The target is a Panacea domain-containing protein from the Terrabacteria group.

Target sequence: MHSVLNVARYVVEHCPDLTAMKLEKLVYYCQSWALVWDGKPLFKEDFEAWANGPVCPALYKTHIHQFSISNDFLKDYQGDFDEDELETMNAVIKFYGNKNAIYLSELTHKERPWKETRGDLPLGSRSNKVIPELLMQDYYGGL

Starting binder sequence: MDYEEYIDRFKERLSSASEQAVYAFFFRLYRRFRKNGSGSSRKEFLEMLLEILENNPSTASAAADFKDAFSAYLKRR

This is the structural model for those sequences.
Amino acid sequence: MHSVLNVARYVVEHCPDLTAMKLEKLVYYCQSWALVWDGKPLFKEDFEAWANGPVCPALYKTHIHQFSISNDFLKDYQGDFDEDELETMNAVIKFYGNKNAIYLSELTHKERPWKETRGDLPLGSRSNKVIPELLMQDYYGGL
Amino acid sequence: MDYEEYIDRFKERLSSASEQAVYAFFFRLYRRFRKNGSGSSRKEFLEMLLEILENNPSTASAAADFKDAFSAYLKRR
Repeated sequence: MHSVLNVARYVVEHCPDLTAMKLEKLVYYCQSWALVWDGKPLFKEDFEAWANGPVCPALYKTHIHQFSISNDFLKDYQGDFDEDELETMNAVIKFYGNKNAIYLSELTHKERPWKETRGDLPLGSRSNKVIPELLMQDYYGGL
Repeated sequence: MDYEEYIDRFKERLSSASEQAVYAFFFRLYRRFRKNGSGSSRKEFLEMLLEILENNPSTASAAADFKDAFSAYLKRR
């Protein structure tokens, strides 16, 4: 079991021109597809259904004052991933990595894990409700 | 099962699928073939499926992304 910071570091190493918002979404999709393709999470830290999409508070605390993410961000957090985990993260990066942060945020707004966790909350309202891993696995596995 | 019948059912389902769903489908096939190998008839099926999906506008981007990975695998055998 890795840390969310290990996965975030991997994303930084393999995606140029990251914003903090794009990093959060790519890490979210890494966890989501690991649940589906590998049948297990990459890390234990939770995502919450924030106004602009899923955010991991443990990761958020590391970039809270940053808009752009430098290439050395979290450089001491390299993970020791197995072959299946690497393939999963590489596929996520290949598919989502050329999309910008606003596109990814809007995509998560259309998807059940974020929407159902928000419930009847007004668009743009603040929330710290946790997105259940089972909901992520069920939705993305049913695509 | 007849290849043409199988492809028709599959094409119909994927023609309305999201880009994410198509990509996830191809990744699952790629991993299955990487881990387990395949007989020649399964390779022929994959080649036909990739060509059909590559020529469909709603699936072409995802199919093209995986074609290079599948091409390397298919050429080994």

All structures, gains, losses and ties described here are computed, not measured.

Trial 1 tests E to L at position 19, Q to S at 20, A to I at 21 and D to Q at 65; the binder is predicted to fall far below its parent, the starting design. No reliable pose emerges. In the parent, Q20 hydrogen-bonds to target Y96 and E111, which serine may be too short to reach, though any of the four replacements could contribute.

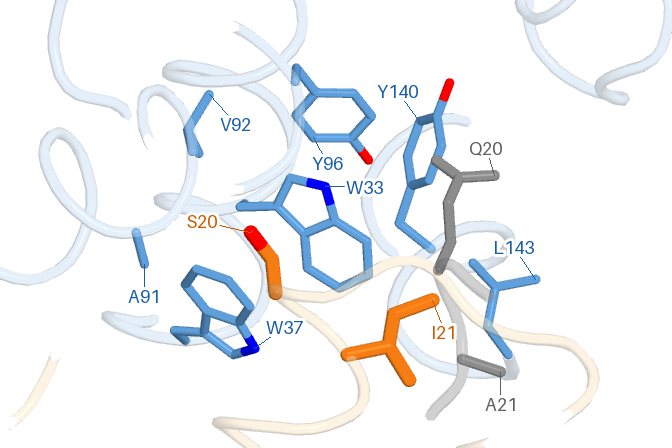
Q to S at 20 and A to I at 21, overlaid on the parent's pose near target Y96 and L143, with old side chains gray, new ones orange and target residues blue. Dashes in these pictures mark polar contacts in a single prediction; the discussion ignores those that don't recur across predictions.

Trial 2 changes E to S at position 19, F to Y at 27 and K to R at 35, with a large predicted loss in complex formation. The parent's F27 rests against target W37, E87 and A91. An added hydroxyl might be costly to bury there, but the variant cannot be placed confidently enough to tell.

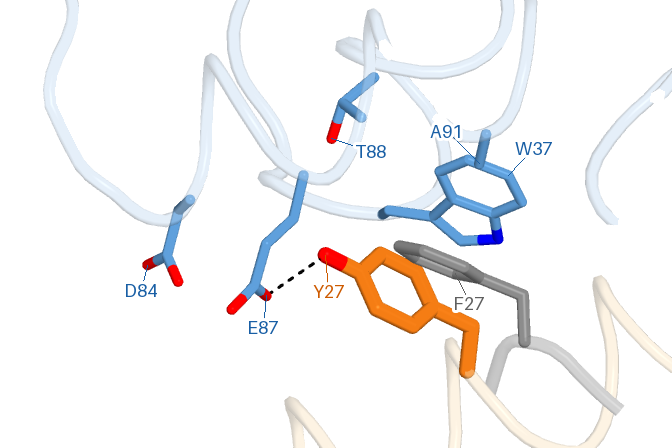
F to Y at 27, near target W37, E87 and A91.

In trial 3 the binder carries A to S at position 24 and is predicted to bind better than the parent. This helix 2 residue keeps its contact with target W33 and adds packing and a hydrogen bond to target W37, which binder Y23 now also touches. Engaging that indole probably explains the gain, and S24 is carried forward.

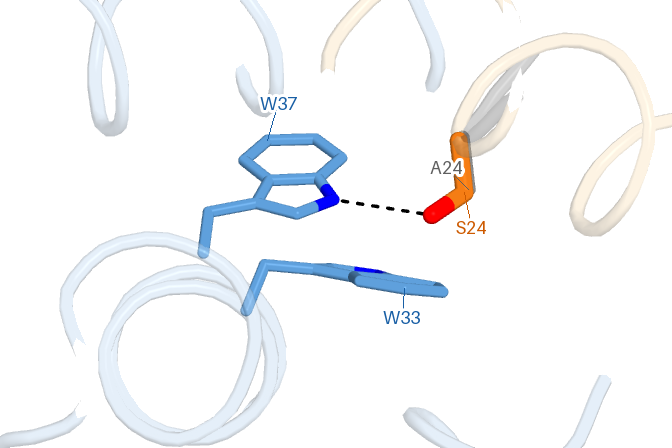
A to S at 24, beside target W33 and W37.

Trial 4, combining E to Q at position 19, Q to R at 20, F to V at 27 and R to M at 34, sharply reduces predicted affinity. The pose is uncertain. Plausible costs include shrinking binder F27 and removing the charge that pairs binder R34 with target E83, D84 and E87.

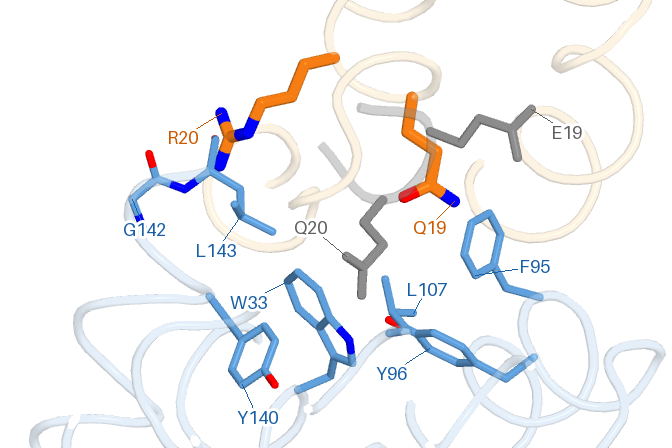
Q to R at 20 and E to Q at 19, overlaid on the parent's pose near target F95 and Y96.

Trial 5 assesses R to A at position 28, D to M at 65 and A to F at 69; the binder is predicted to underperform the parent. Its F69 reaches target A91 as well as K94, but its A28 loses a hydrogen bond to the backbone of target G141, and its M65 finds no lasting partner. The individual effects cannot be separated.

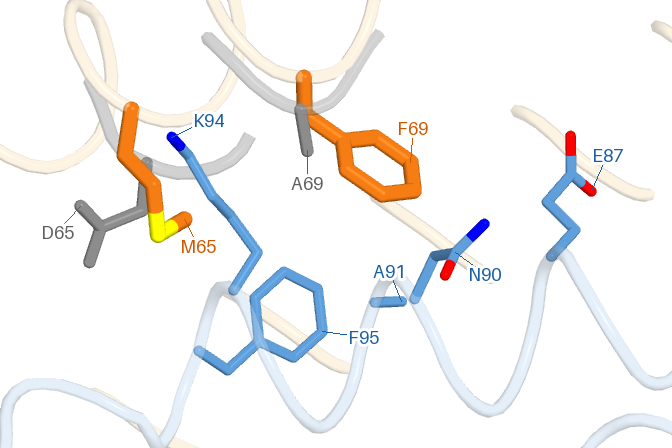
A to F at 69 and D to M at 65, near target A91, K94 and F95.

Trial 6 changes only F to M at position 27, and the computed consequence is a large loss, with no dependable pose. This parent seems to need the rigid ring against target W37 and A91, where a flexible chain may pack less firmly.

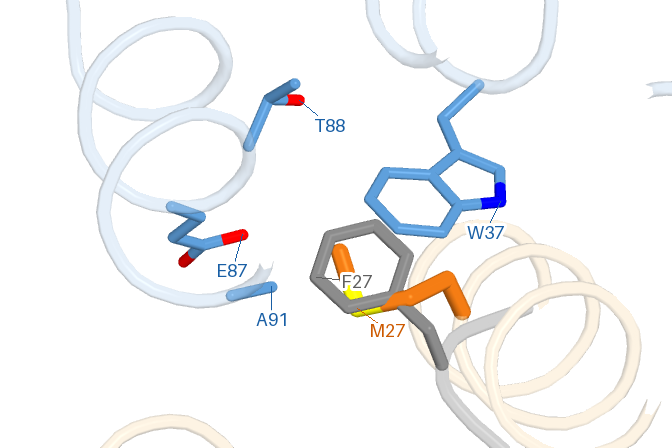
F to M at 27, near target W37, E87, T88 and A91.

Carrying Y to F at position 23 and R to K at both 31 and 34, the trial 7 binder is predicted to bind far worse than the parent. Its F23 gains aromatic neighbors and both lysines keep salt bridges. However, binder S24 loses its hold on target W37, and binder K35 its bridge to target D84, so a shift in how the helix sits may be responsible.

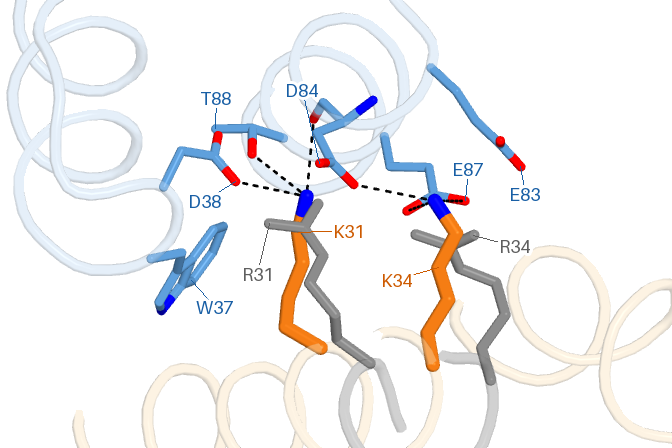
R to K at 31 and 34, near target D38, E83, D84 and E87.

Trial 8, with Y to F at position 23, Y to W at 30 and A to F at 69, enhances predicted affinity. Binder F23 gives up a hydrogen bond to the backbone of target A91 and adds packing with target W33 and Y96. Binder W30 retains a hydrogen bond to target E87, while F69 on binder helix 4 spreads across target E87, N90, A91, K94 and F95. Broader nonpolar burial is a likely benefit, and all three replacements join the parent.

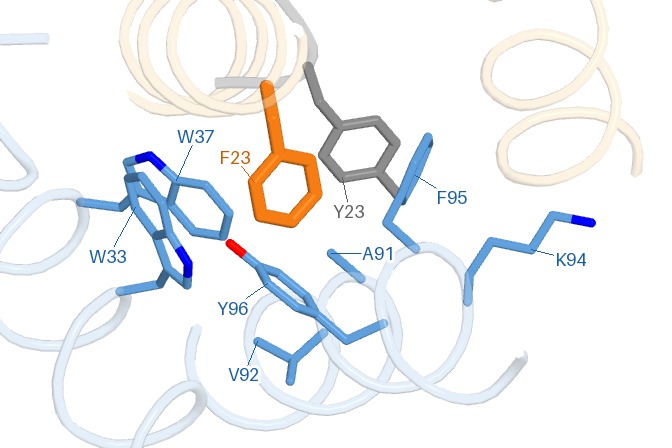
Y to F at 23, among target W33, W37, F95 and Y96.

Trial 9 tests R to L at position 31; the binder is predicted to trail the parent badly and has no trustworthy pose. The arginine forms salt bridges with target D38, D84 and E87 and a hydrogen bond with target T88. Leucine can supply neither, suggesting that this acidic patch needs a positive partner.

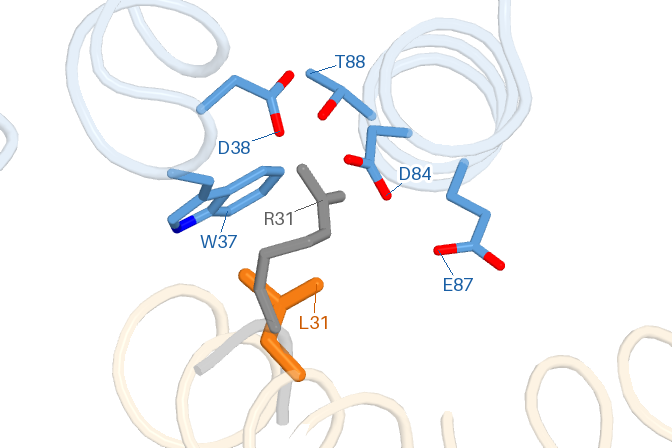
R to L at 31, near target D38, D84, E87 and T88.

Trial 10 changes Q to M at position 20, F to T at 27 and R to P at 28, for a large modelled loss in complex formation. Binder M20 trades hydrogen bonds for aromatic neighbors, and binder T27 touches only target W37. Proline, lacking a backbone NH, may also distort helix 2.

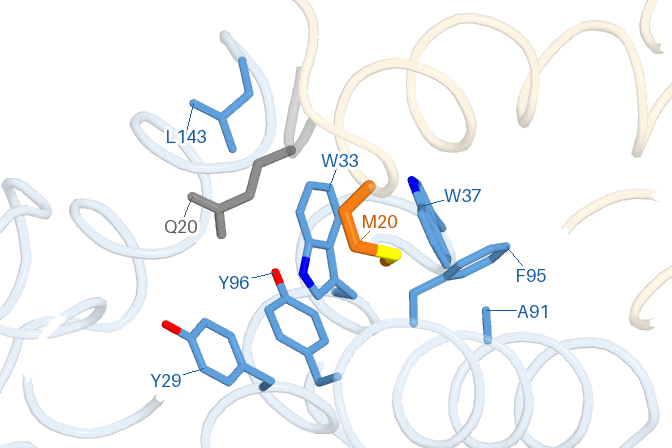
Q to M at 20, near target W33, W37, F95 and Y96.

The trial 11 binder carries S to Y at position 24, R to L at 31, D to L at 65 and F to R at 70, and is expected to bind far worse than the parent. Its placement is unresolved. Binder L31 is already damaging alone, and tyrosine may crowd the space beside target W33 and W37.

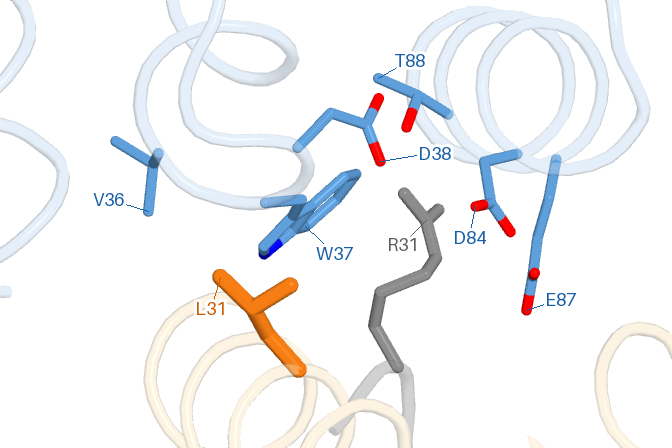
R to L at 31, near target W37, D38, D84 and E87.

Trial 12, combining R to M at position 13, D to E at 65, F to L at 66 and F to Y at 69, greatly lowers predicted affinity. Binder M13 loses the hydrogen bond to the backbone of target L143, and binder Y69 no longer covers target E87 or F95. Looser helix 4 packing may be part of the cost.

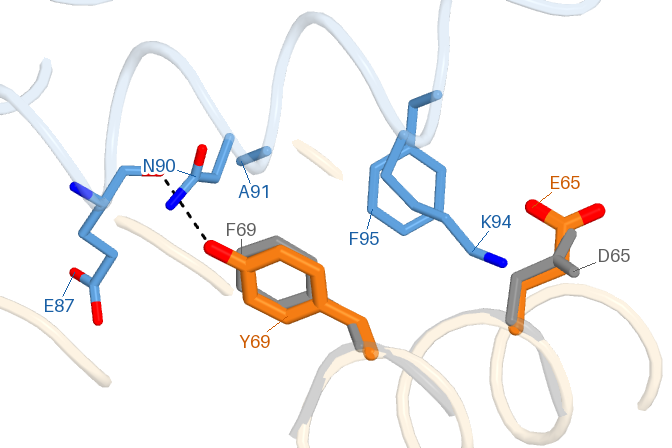
F to Y at 69 and D to E at 65, near target N90, A91, K94 and F95.

Trial 13 assesses F to M at position 23, F to I at 27, R to N at 28 and D to S at 65; the binder is predicted to perform far below the parent. Its M23 loses target A91, and its I27 loses target E87 and F95. The two rings probably fill this surface better than their replacements.

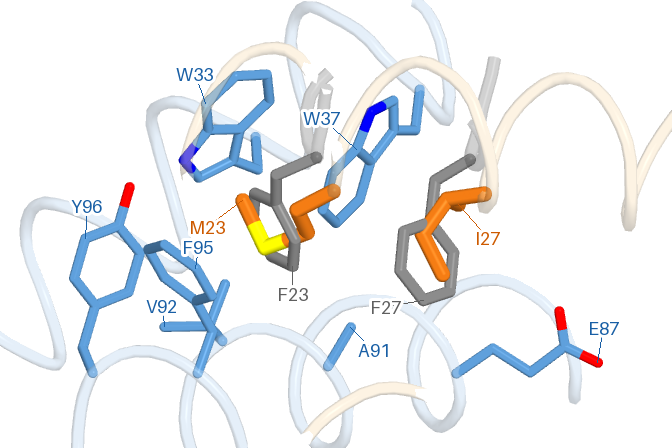
F to M at 23 and F to I at 27, near target W37, A91 and F95.

Trial 14 changes A to W at position 21, F to W at 23, R to T at 28 and F to K at 69, giving a large computed loss. Binder W23 keeps its neighbors and adds target V92, but binder K69 makes no stable contact. Losing the ring's broad packing, and putting positive charge near target K94, may outweigh the new contacts.

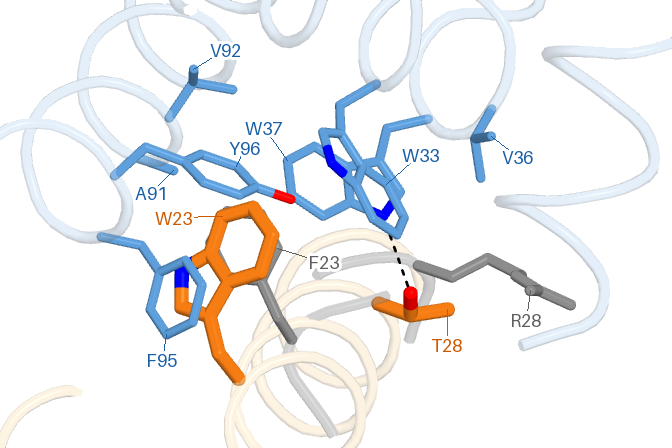
F to W at 23 and R to T at 28, near target W33, W37 and V92.

With R to Y at position 34, the trial 15 binder is predicted to bind much more weakly than the parent. Salt bridges to target E83, D84 and E87 vanish, and binder R31 also loses its bridge to target D84. This single replacement points to a need for a second positive charge at the acidic patch.

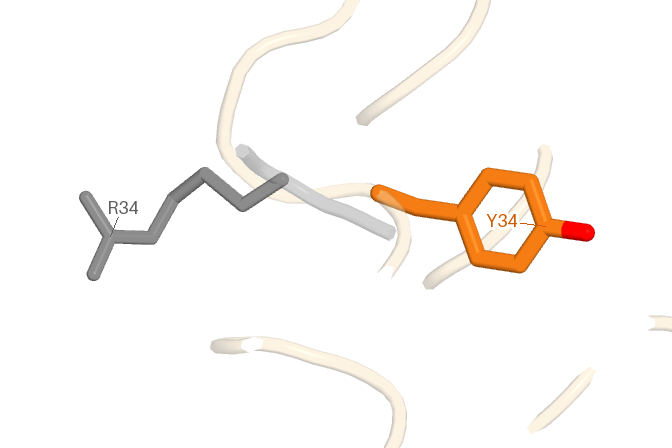
R to Y at 34, with the parent overlaid on the new pose and no target residue near enough to draw.

Trial 16, with Y to M at position 3, S to G at 24 and R to A at 28, raises predicted affinity. Binder position 3 has no steady target contact either way. Binder G24 keeps a backbone hydrogen bond to target W37, although bonds to the backbones of target Y140 and G141 are lost. Binder E19 and Q20 regain packing on target F95, perhaps because smaller side chains let the helix settle differently. The contacts do not clearly explain the gain, but all three replacements are kept.

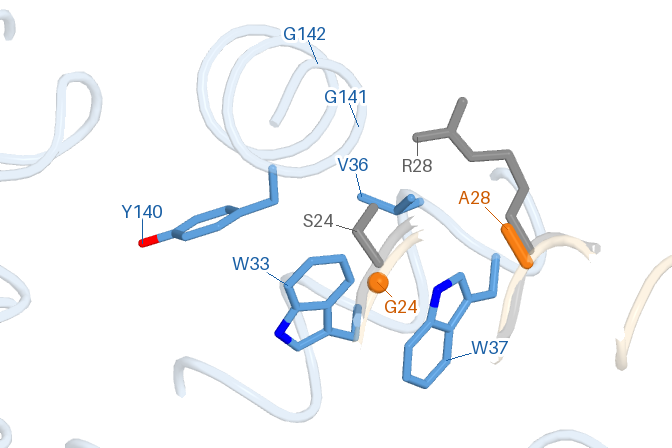
S to G at 24 and R to A at 28, near target W33, W37, Y140 and G141.

Trial 17 tests R to K at positions 31 and 34, M to R at 48 and D to M at 65; the binder is predicted to outperform the parent and replaces it. Between them, its lysines bridge to target D38, D84 and E87, while its R48 makes no steady contact. Binder M65 lies against target K94 and F95, where aspartate only grazed K94. That packing may help, but the lysines and M65 also appear in losing trials, so their value seems to depend on context.

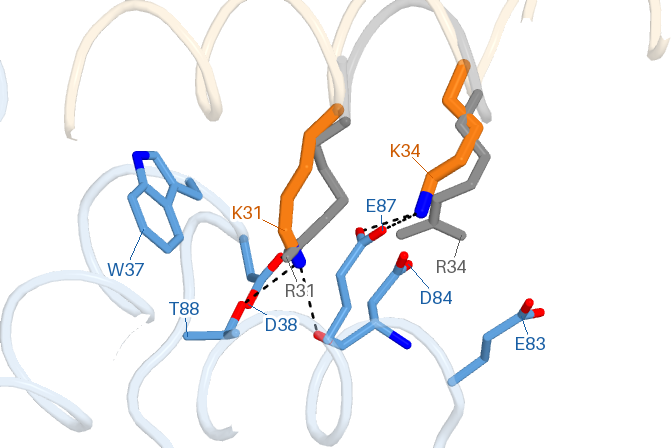
R to K at 31 and 34, near target D38, D84, E87 and T88.

Trial 18 revisits F to M at position 27, with essentially no predicted difference in complex formation. Methionine keeps contact with target W37 and A91 and adds E87. The contrast with trial 6 suggests that the intervening replacements make this ring less essential. The parent retains F27.

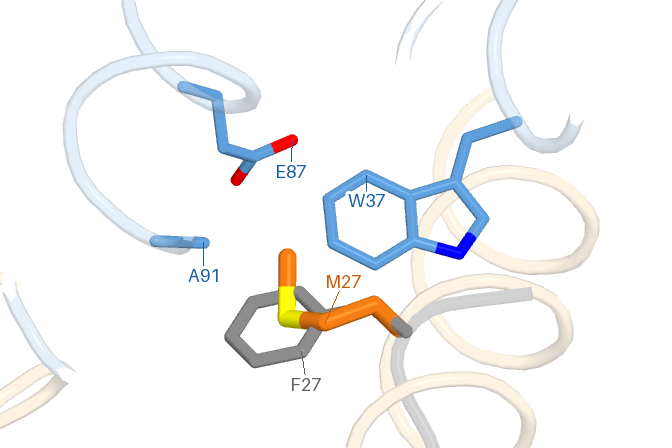
F to M at 27, beside target W37, E87 and A91.

In trial 19 the binder carries L to M at position 49 and is predicted to bind about as well as the parent. Neither side chain at this helix 3 site steadily touches the target, which probably explains the tie. Binder L49 stays.

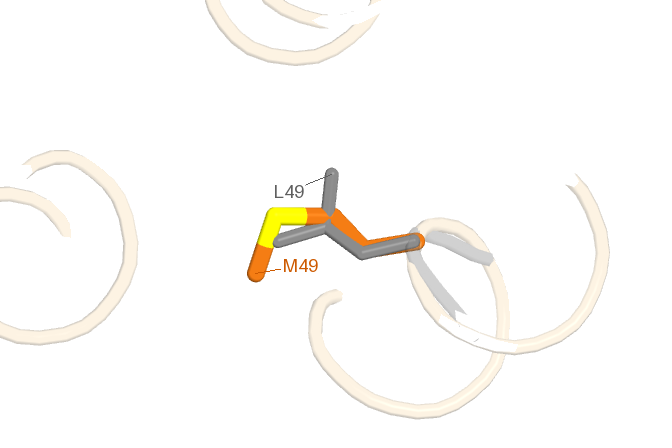
L to M at 49, with no target residue near enough to draw.

The best design comes from trial 17 and is predicted to be far better than the start, with a confidently modelled interface.

Final binder sequence: MDMEEYIDRFKERLSSASEQAVFGFFFALWKRFKKNGSGSSRKEFLERLLEILENNPSTASAAAMFKDFFSAYLKRR

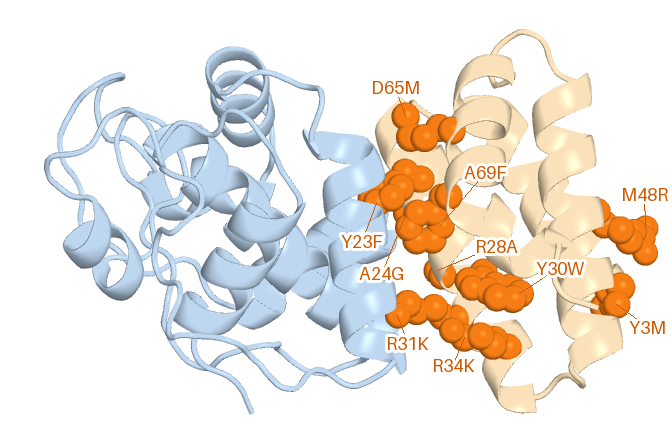
The final complex, with the target pale blue, the binder pale orange and side chains that differ from the start as orange spheres.

The predictions favor a binder whose helix 2 serves two surfaces. Against the target's aromatic patch of W33, W37, F95 and Y96, they favor phenylalanine at binder position 23, a small residue at 24 and phenylalanine at 27, with methionine tolerated there in the final design. Binder Q20 adds hydrogen bonds to target Y96 and E111. Against the acidic patch of target D38, D84 and E87, they favor positive side chains at binder positions 31 and 34, with the choice of lysine or arginine depending on context. On binder helix 4, M65 and F69 extend the packing around target K94.

The predictions argue against removing either positive charge and, less directly, against bulk at 24, branched residues at 27, proline within helix 2 and more polar replacements for binder F69. A replacement that loses in one combination can still be worth retesting once the parent changes.